# Designing a minibinder against the DnaA C-terminal domain, one mutation at a time

The target is the C-terminal domain of the chromosomal replication initiator protein DnaA from *Labilithrix* sp., possibly only one domain of the full protein. In bacteria, this part of DnaA recognizes DNA at the replication origin.

Target sequence: MIASGVSASGLVLRSPQERDLLALLDDICRRRAVTRDDVCGVMRTKAIVRARHELWWSLRHHADRFFSFEEIGRLFRRDHATVLHGVRAHALRLGERAAT

The site mixes two characters. One is greasy, with target residues such as Trp57, Phe66, Phe69, Leu84, Leu92 and Leu94. The other is positively charged, with the target's Arg60, Arg88 and Arg97. Near the end of the chain, small residues such as Gly95 and Ala98 leave the target's backbone within reach.

The binder is an 88-residue helical minibinder, and most of its starting contacts came from helix 1.

Starting design: QLSDEQFEDLFWFFFAAYELIADNKGSVSYAEHRKAKRALRKMFRRLRKSGKEDALINQQPTVKKYLENGDAEAEEEFLEFLDEFLNQ

In silico complex, binder last:
């Protein structure tokens, strides 16, 4: 556990300098009314799953470095196929917004 | 006609599909990922500027089908679409 405000939920950060991850996490948690523990944990409520999937997608597109699906999986203790599924699910939601 | 917000959402929708296709075929380097993003951005802007946004809108169901279930025909059709329009 890193002393930089990362929760005790088991999120593993490889570097304290990955500030984009924490900033993205905090922004998403604020907007979706969920906690860091929610997103970093294993709960599967609709709101939490959507927040988690948005974070994984955001790490691919808005972080100041590239995160591989395997690396995201290691950070969140999931198989990379699970991460791929989550990114795909978020992308589908973006497509729904584009169609309206 | 797409609003600016819809246009941006559609870009990310298309890029997410391309990214997943590329990653399934092997690891994509950061340089390759960035190059692909820029190329797709240029294609989107060119099609909008030339009044051809309908090509993007008409391809949207194919991209959705691929993202929902990994449909092999949808993947092939989307890649053919990209090959056709990225080279304009």
């Amino acid at each position: 556990m890193i002393a930089s405000g990362v929760s005790a939920s088991g999120l593993v950060l490889r570097s304290p300098q990955e500030r984009d991850l924490l900033a993205l996490l905090d922004d998403i948690c604020r907007r979706r009314a969920v906690t860091r523990d929610d997103v970093c944990g294993v709960m599967r409520t609709k709101a939490i799953v959507r927040a988690r999937h948005e974070l994984w997608w955001s790490l691919r597109h808005h972080a100041d470095r590239f995160f591989s699906f395997e690396e995201i999986g290691r950070l969140f203790r999931r198989d990379h196929a699970t991460v791929l599924h989550g990114v795909r699910a978020h992308a589908l939601r973006l497509g729904e917004r584009a169609a309206t | 006609q797409l609003s600016d917000e819809q246009f941006e959402d559609l870009f990310w929708f298309f890029f997410a599909a391309y990214e997943l296709i590329a990653d399934n075929k092997g690891s994509v380097s950061y340089a390759e990922h960035r190059k692909a993003k820029r190329a797709l951005r240029k294609m989107f802007r060119r099609l909008r500027k030339s009044g051809k946004e309908d090509a993007l809108i008409n391809q949207q169901p194919t991209v959705k089908k691929y993202l929902e279930n990994g449909d092999a025909e949808a993947e092939e059709e989307f890649l053919e679409f990209l090959d056709e329009f990225l080279n304009q």

Everything below, structures and outcomes alike, was computed from a structural model and never measured, so treat the effects as likely but unverified. Each mutant was compared with the best design so far.

## 1. Asp23Glu

Once Asp23Glu was made, the interaction with the target was predicted to be strengthened. Position 23 sits on helix 1 of the binder, where Asp23 had rested against the target's Phe69. Glu23 kept that contact and added a salt bridge with the target's Arg60. The likely reason is length: both residues are acids, but glutamate is longer and could reach the arginine. This mutation was carried forward.

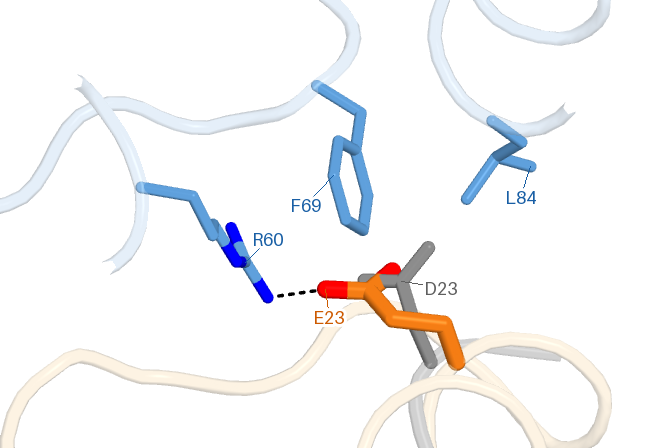
Close-up of Asp23Glu, with the old side chain in gray, the new one in orange and the target's Arg60, Phe69 and Leu84 in blue. Only one of the repeated predictions is pictured each time, with dashes for its possible hydrogen bonds; the text goes by what most predictions agree on, which may be fewer bonds.

## 2. Lys49Ala

According to the prediction, Lys49Ala made the binder no better or worse at holding the target. Lys49 is on helix 2 and had no lasting contact with the target; neither did Ala49. Removing a long, charged side chain probably mattered little because it was not taking part in the interface. The best design so far stayed as it was.

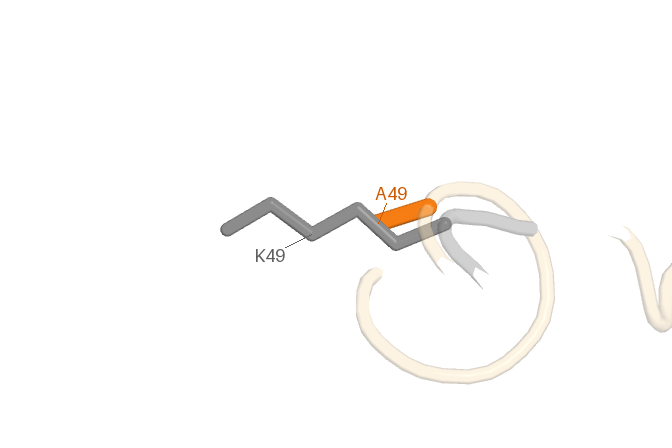
Close-up of Lys49Ala, where no target residue is close enough to be drawn.

## 3. Trp12Lys

Checked Trp12Lys in silico; it looked like a severe binder downgrade. Trp12, on helix 1, had lain against the target's Trp57, His61 and His62. Lys12 still touched Trp57 and picked up Leu94, but lost both histidines. Binder residue Gln60 also gained a hydrogen bond to the backbone of the target's Gly95, which did not rescue the prediction. A plausible reason is that lysine put a positive charge beside a greasy patch on a target already rich in arginine. The mutation was dropped.

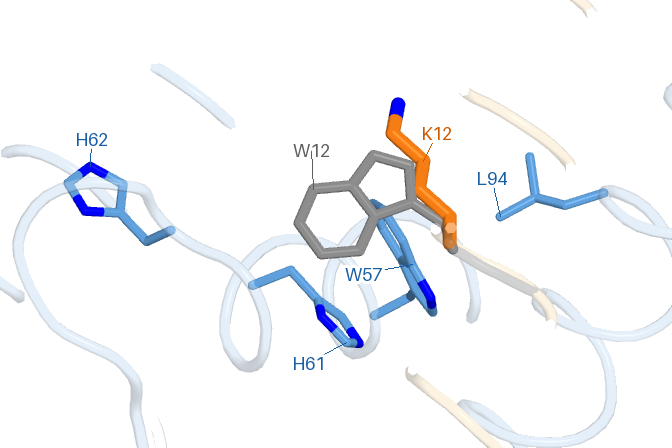
Close-up of Trp12Lys with the target's Trp57, His61, His62 and Leu94.

## 4. Glu23Arg

Once Glu23Arg was made, the interaction with the target was predicted to be undermined. This mutant returned to position 23, swapping the acid for a base. Arg23 still packed against the target's Phe69, but the salt bridge with Arg60 gave way to one with the target's Glu70. Elsewhere, the binder's Phe13 lost its contact with Ala91 and Glu19 its hydrogen bond to His61, while Gln60 gained one to the backbone of Gly95. The simplest inference is that a positive side chain suits a spot near the target's Arg60 poorly. Glu23 was kept.

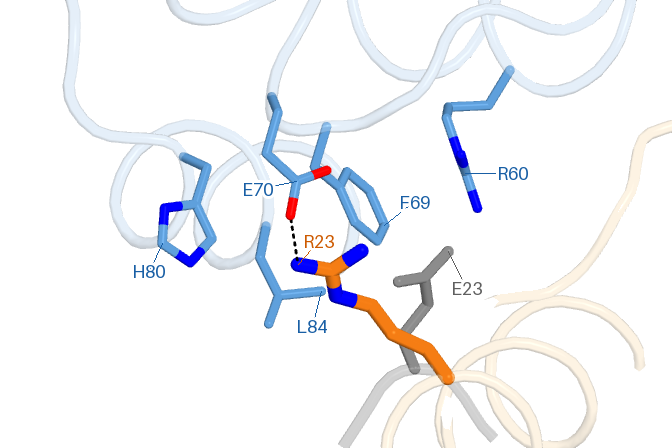
Close-up of Glu23Arg with the target's Arg60, Phe69, Glu70, His80 and Leu84.

## 5. Glu23Gln

According to the prediction, Glu23Gln made the binder worse at holding the target. Glutamine is close to glutamate in size but has no charge, so this was a cleaner test of the acid. Gln23 still packed on the target's Phe69, while the salt bridge with Arg60 was gone. Gln60 again gained a hydrogen bond to the backbone of Gly95, without making up the difference. The result fits the idea that the negative charge was useful here, beyond the bulk of the side chain. Glu23 stayed.

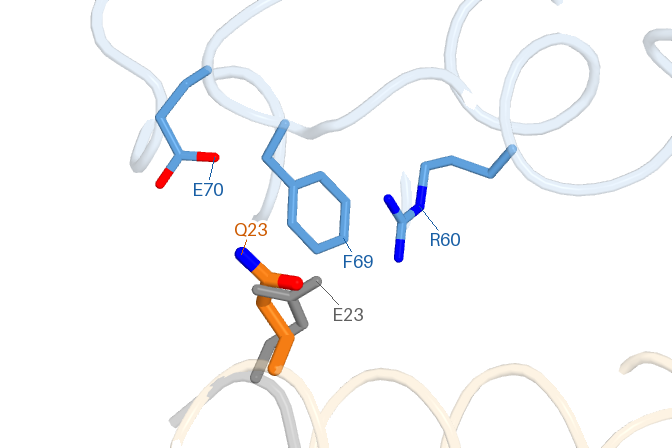
Close-up of Glu23Gln with the target's Arg60, Phe69 and Glu70.

## 6. Leu20Gln

Checked Leu20Gln in silico; it looked like a severe binder downgrade. Leu20, on helix 1, had been tucked against the target's Phe69 and Leu84. The model gave no trustworthy placement for the mutant, so there are no new contacts to interpret. Still, replacing a greasy side chain with a polar one between two greasy target residues would be expected to cost something. Leu20 was retained.

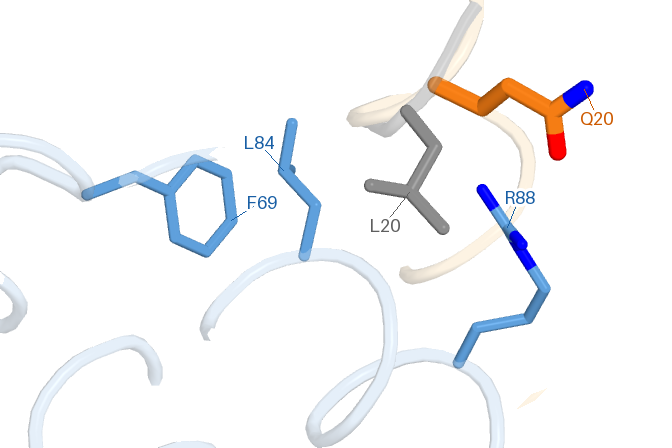
Close-up of Leu20Gln, with the mutant laid onto the earlier design's pose beside the target's Phe69, Leu84 and Arg88.

## 7. Leu67Gln

Once Leu67Gln was made, the interaction with the target was predicted to be undermined. Residue 67 lies on helix 3, where its backbone hydrogen-bonded to the target's Arg88 and its side chain packed on Arg88 and Leu92. Gln67 kept the backbone bond and the Leu92 contact, but no longer packed on Arg88. Two gains appeared elsewhere: a salt bridge between the binder's Glu5 and the target's Arg97, and a hydrogen bond from Gln60 to the backbone of Gly95. Even so, the mutant fell short, perhaps because glutamine is a poorer partner than leucine for the greasy Leu92. Leu67 was kept.

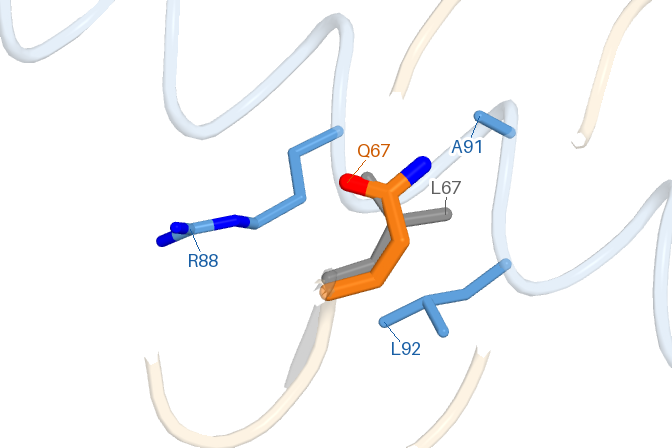
Close-up of Leu67Gln with the target's Arg88, Ala91 and Leu92.

## 8. Tyr30Trp

According to the prediction, Tyr30Trp made the binder much worse at holding the target. Tyr30, on helix 2, had packed against the target's Phe66. Trp30 is also aromatic, but the complex could not be modelled with any confidence, so its contacts can't be read. Because aromatic character was preserved, the larger size of tryptophan is one possible culprit, though nothing here proves it. Tyr30 remained.

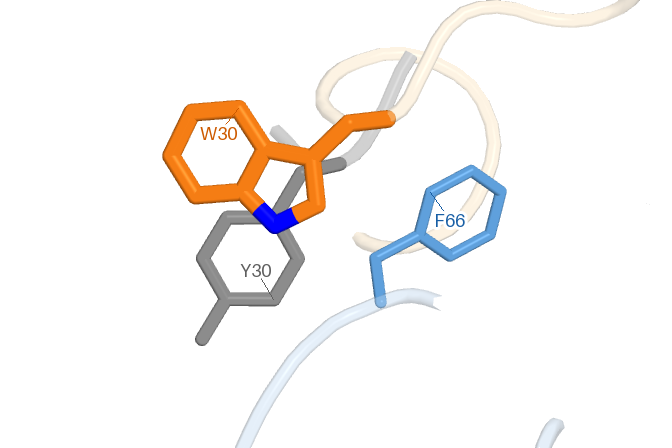
Close-up of Tyr30Trp with the target's Phe66.

## 9. Leu2Phe

Checked Leu2Phe in silico; it looked like a wash. Leu2 sits in the loop at the start of the binder and had only grazed the target's Ala98. Phe2 made no lasting contact at all, while the binder's Asp9 came to pack on Ala98. A bigger greasy side chain probably changed little because this position had so little contact to begin with. The mutation was not adopted.

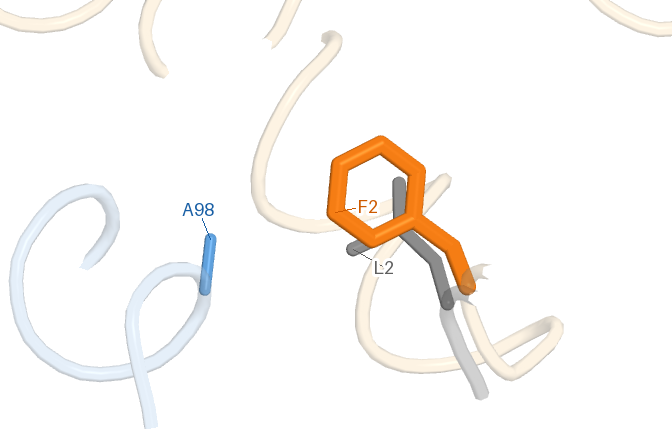
Close-up of Leu2Phe with the target's Ala98.

## 10. Trp12Gly

Once Trp12Gly was made, the interaction with the target was predicted to be greatly strengthened. This was the second visit to position 12, and it removed the side chain almost entirely. Where Trp12 had packed on the target's Trp57, His61 and His62, Gly12 made only faint contact with Trp57, His61 and Leu94. Nearby, the binder's Gln6 gained a hydrogen bond to the backbone of Ala98 and Asp9 packed on Ala98, while Phe13 lost Ala91. Tryptophan's bulk may have been holding back a better fit, but the contacts don't fully account for so large a gain, especially as glycine usually loosens a helix. Gly12 joined Glu23 in the best design so far.

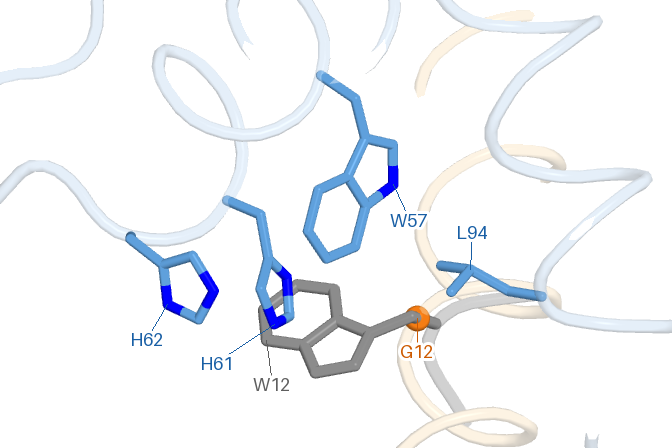
Close-up of Trp12Gly with the target's Trp57, His61, His62 and Leu94.

## 11. Phe13Leu

According to the prediction, Phe13Leu made the binder much worse at holding the target. Phe13, on helix 1, had packed on the target's Leu92 and Gly95. Leu13 touched both and added Ala91, so its own contacts don't explain the drop. The losses were next door: Gln6 gave up its hydrogen bond to the backbone of Ala98, and Asp9 no longer packed on Arg97 or Ala98. Glu23 also ended up near the target's Glu70, which carries the same charge. Perhaps the smaller, non-aromatic leucine filled the space less well and let its neighbors shift. Phe13 was kept.

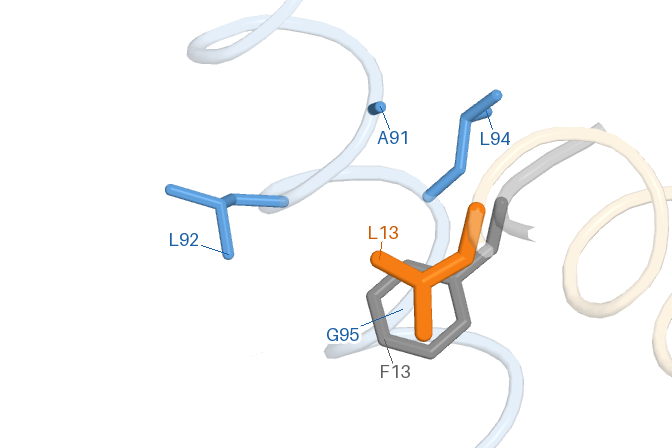
Close-up of Phe13Leu with the target's Ala91, Leu92, Leu94 and Gly95.

## 12. Glu19Val

Checked Glu19Val in silico; it looked like a binder downgrade. Glu19, on helix 1, had packed on the target's Arg60 and formed a salt bridge with it. Val19 merely brushed Arg60 and His61. Other parts of the binder responded: Glu23 formed a salt bridge with Arg60, Leu20 packed on Phe69, and the backbone of Glu68 hydrogen-bonded to Arg88, while Leu67 stopped packing on Arg88. Those gains did not offset the change, probably because valine has no charge to offer the arginine. Glu19 stayed.

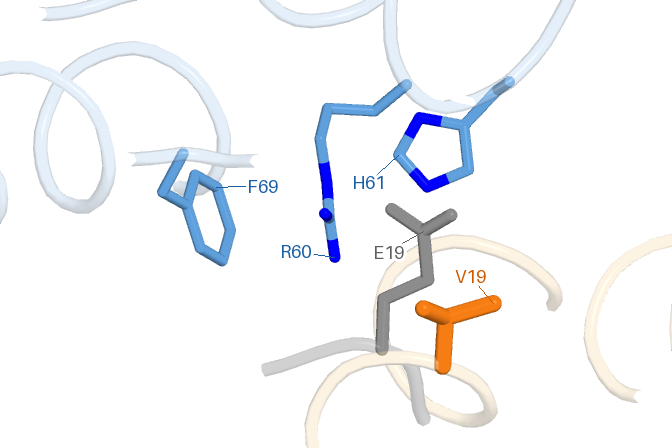
Close-up of Glu19Val with the target's Arg60, His61 and Phe69.

## 13. Asp9Glu

Once Asp9Glu was made, the interaction with the target was predicted to be badly undermined. Asp9, on helix 1, had a salt bridge with the target's Arg97 and packed on Leu94, Arg97 and Ala98. Glu9 preserved the salt bridge and most of the packing, losing only Ala98. With the charge unchanged, the extra length of glutamate is the likeliest problem, although one lost contact seems small for so large a drop. Asp9 was retained.

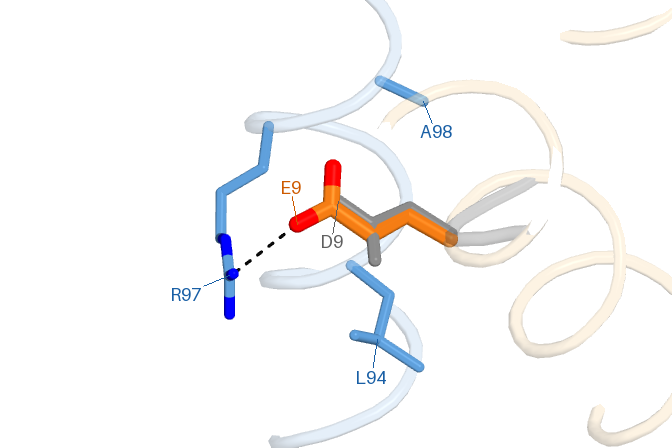
Close-up of Asp9Glu with the target's Leu94, Arg97 and Ala98.

## 14. Gln6Ile

According to the prediction, Gln6Ile made the binder much worse at holding the target. Gln6, near the start of helix 1, had hydrogen-bonded through its side chain to the backbone of the target's Ala98 and Thr100, and packed on Ala98. The mutant's pose was too uncertain to show what replaced this. One thing is sure: isoleucine's side chain cannot form hydrogen bonds, which probably left those backbone partners unmatched. Gln6 was kept.

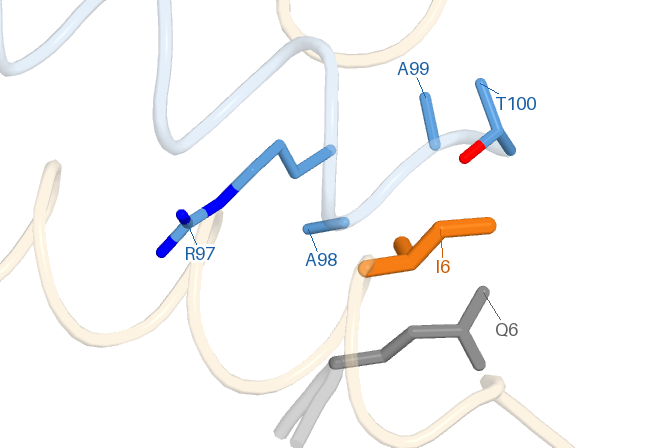
Close-up of Gln6Ile, with the mutant laid onto the earlier design's pose beside the target's Arg97, Ala98, Ala99 and Thr100.

## 15. Glu19Asp

Checked Glu19Asp in silico; it looked like a binder upgrade. Position 19 had already been tried with valine, and this time the negative charge was retained on a shorter side chain. Asp19 held on to the salt bridge with the target's Arg60 but gave up the packing against it. The contacts alone don't explain the improvement; a more compact acid may simply fit better here. Asp19 was carried forward alongside Gly12 and Glu23.

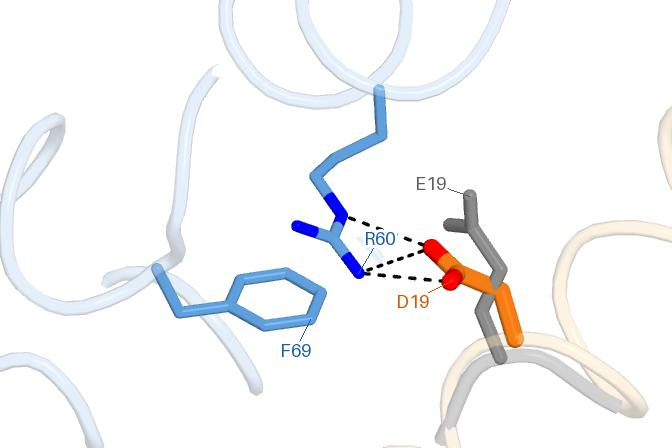
Close-up of Glu19Asp with the target's Arg60 and Phe69.

## 16. Phe15Thr

Once Phe15Thr was made, the interaction with the target was predicted to be undermined. Phe15, on helix 1, had packed against the target's His61. Thr15 made only passing contact with it. The natural inference is that threonine, small and without an aromatic ring, offered too little surface to the histidine. Phe15 stayed.

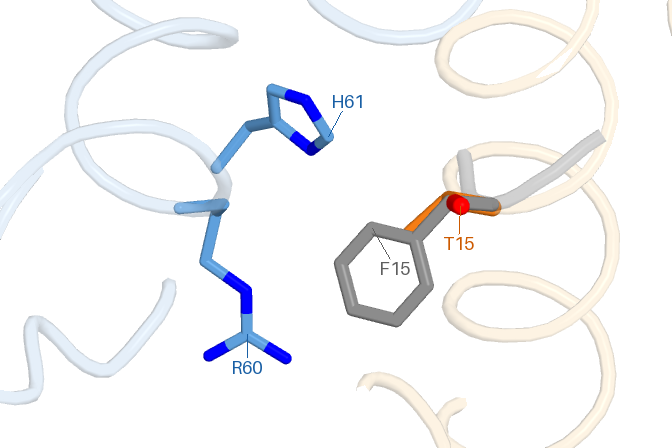
Close-up of Phe15Thr with the target's Arg60 and His61.

## 17. Glu23Met

According to the prediction, Glu23Met made the binder worse at holding the target. In the best design so far, Glu23 packed on the target's Phe69, and its earlier salt bridge with Arg60 was no longer seen. Met23 kept the Phe69 contact, so the listed contacts show no loss. Even without a formal salt bridge, a negative charge in this arginine-bearing neighborhood may still have helped, and methionine has none. Glu23 was retained.

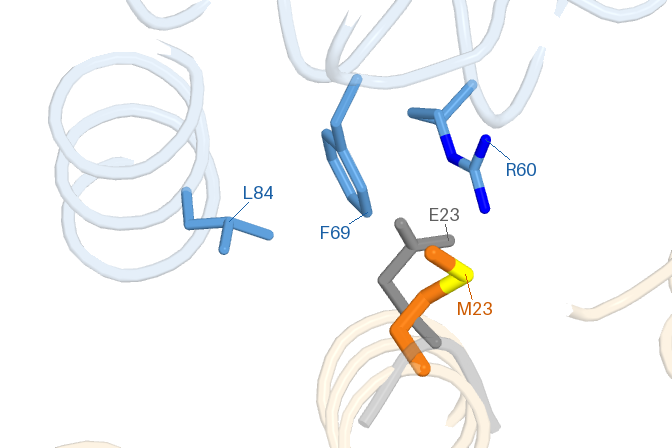
Close-up of Glu23Met with the target's Arg60, Phe69 and Leu84.

## 18. Phe13Trp

Checked Phe13Trp in silico; it looked like a severe binder downgrade. Phe13 had packed on the target's Leu92, Leu94 and Gly95. Trp13 formed a hydrogen bond to the backbone of Ala91 and packed on Ala91 and Gly95, but lost both leucines. Gln6 also lost its hydrogen bond to the backbone of Ala98 and its packing there, and Asp9 stopped packing on Arg97. Tryptophan was probably too large for the space phenylalanine had filled. Phe13 was kept.

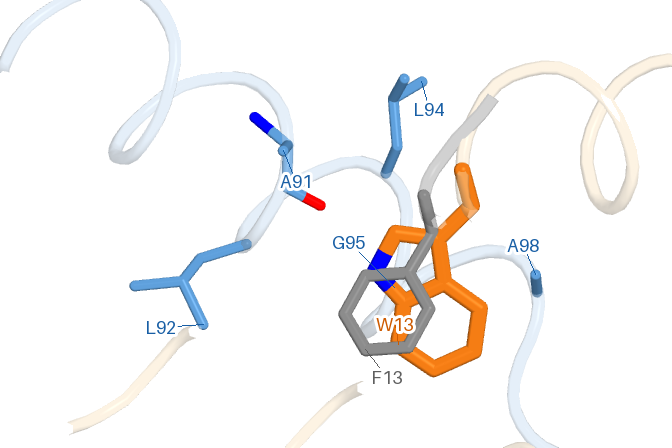
Close-up of Phe13Trp with the target's Ala91, Leu92, Leu94, Gly95 and Ala98.

The overall best was therefore the design carrying Asp23Glu, Trp12Gly and Glu19Asp, predicted to hold the target far better than the starting design did.

Final design: QLSDEQFEDLFGFFFAAYDLIAENKGSVSYAEHRKAKRALRKMFRRLRKSGKEDALINQQPTVKKYLENGDAEAEEEFLEFLDEFLNQ

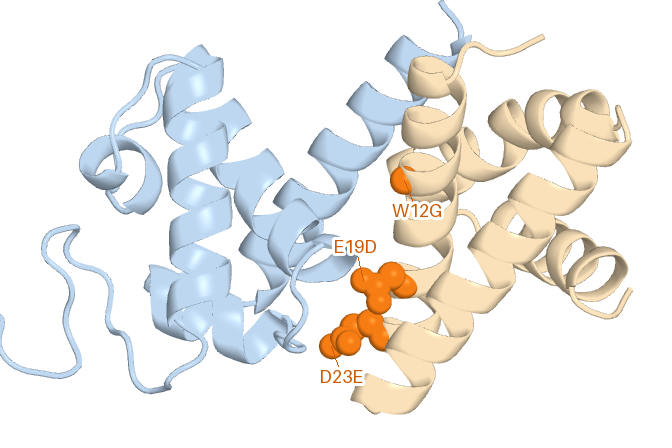
The whole final complex, with the target in pale blue, the binder in pale orange and the side chains that differ from the start as orange spheres.

## What this target wants from a binder

The predictions favor a first helix that alternates greasy contacts with carefully sized acids. Phe13 belongs against the target's Leu92, Leu94 and Gly95; both a smaller leucine and a larger tryptophan were predicted to be much worse. Leu20 should stay greasy beside Phe69 and Leu84, and Phe15 should stay aromatic against His61, at least judging by the single polar replacement tried at each.

Acids suit the target's arginines, but length matters. Position 9 favored aspartate for Arg97, and position 19 favored aspartate over glutamate for Arg60, with uncharged valine worse than glutamate. Position 23 favored glutamate over aspartate, arginine, glutamine and methionine, though its salt bridge with Arg60 came and went between models.

Near the end of the target chain, Gln6 is worth keeping for its hydrogen bonds to the backbone of Ala98 and Thr100. On the other helices, the predictions favor Tyr30 against Phe66 and Leu67 against Arg88 and Leu92, each based on one replacement.

Position 12 is the surprise: glycine was favored over tryptophan, and lysine was the worst of the three. More contact was not better there, and why glycine helped so much remains open. Positions 2 and 49 seemed tolerant of the one change tried at each. The main things to avoid are positive charge at positions 12 and 23, polar replacements in the greasy contacts, and resizing Phe13 or Asp9.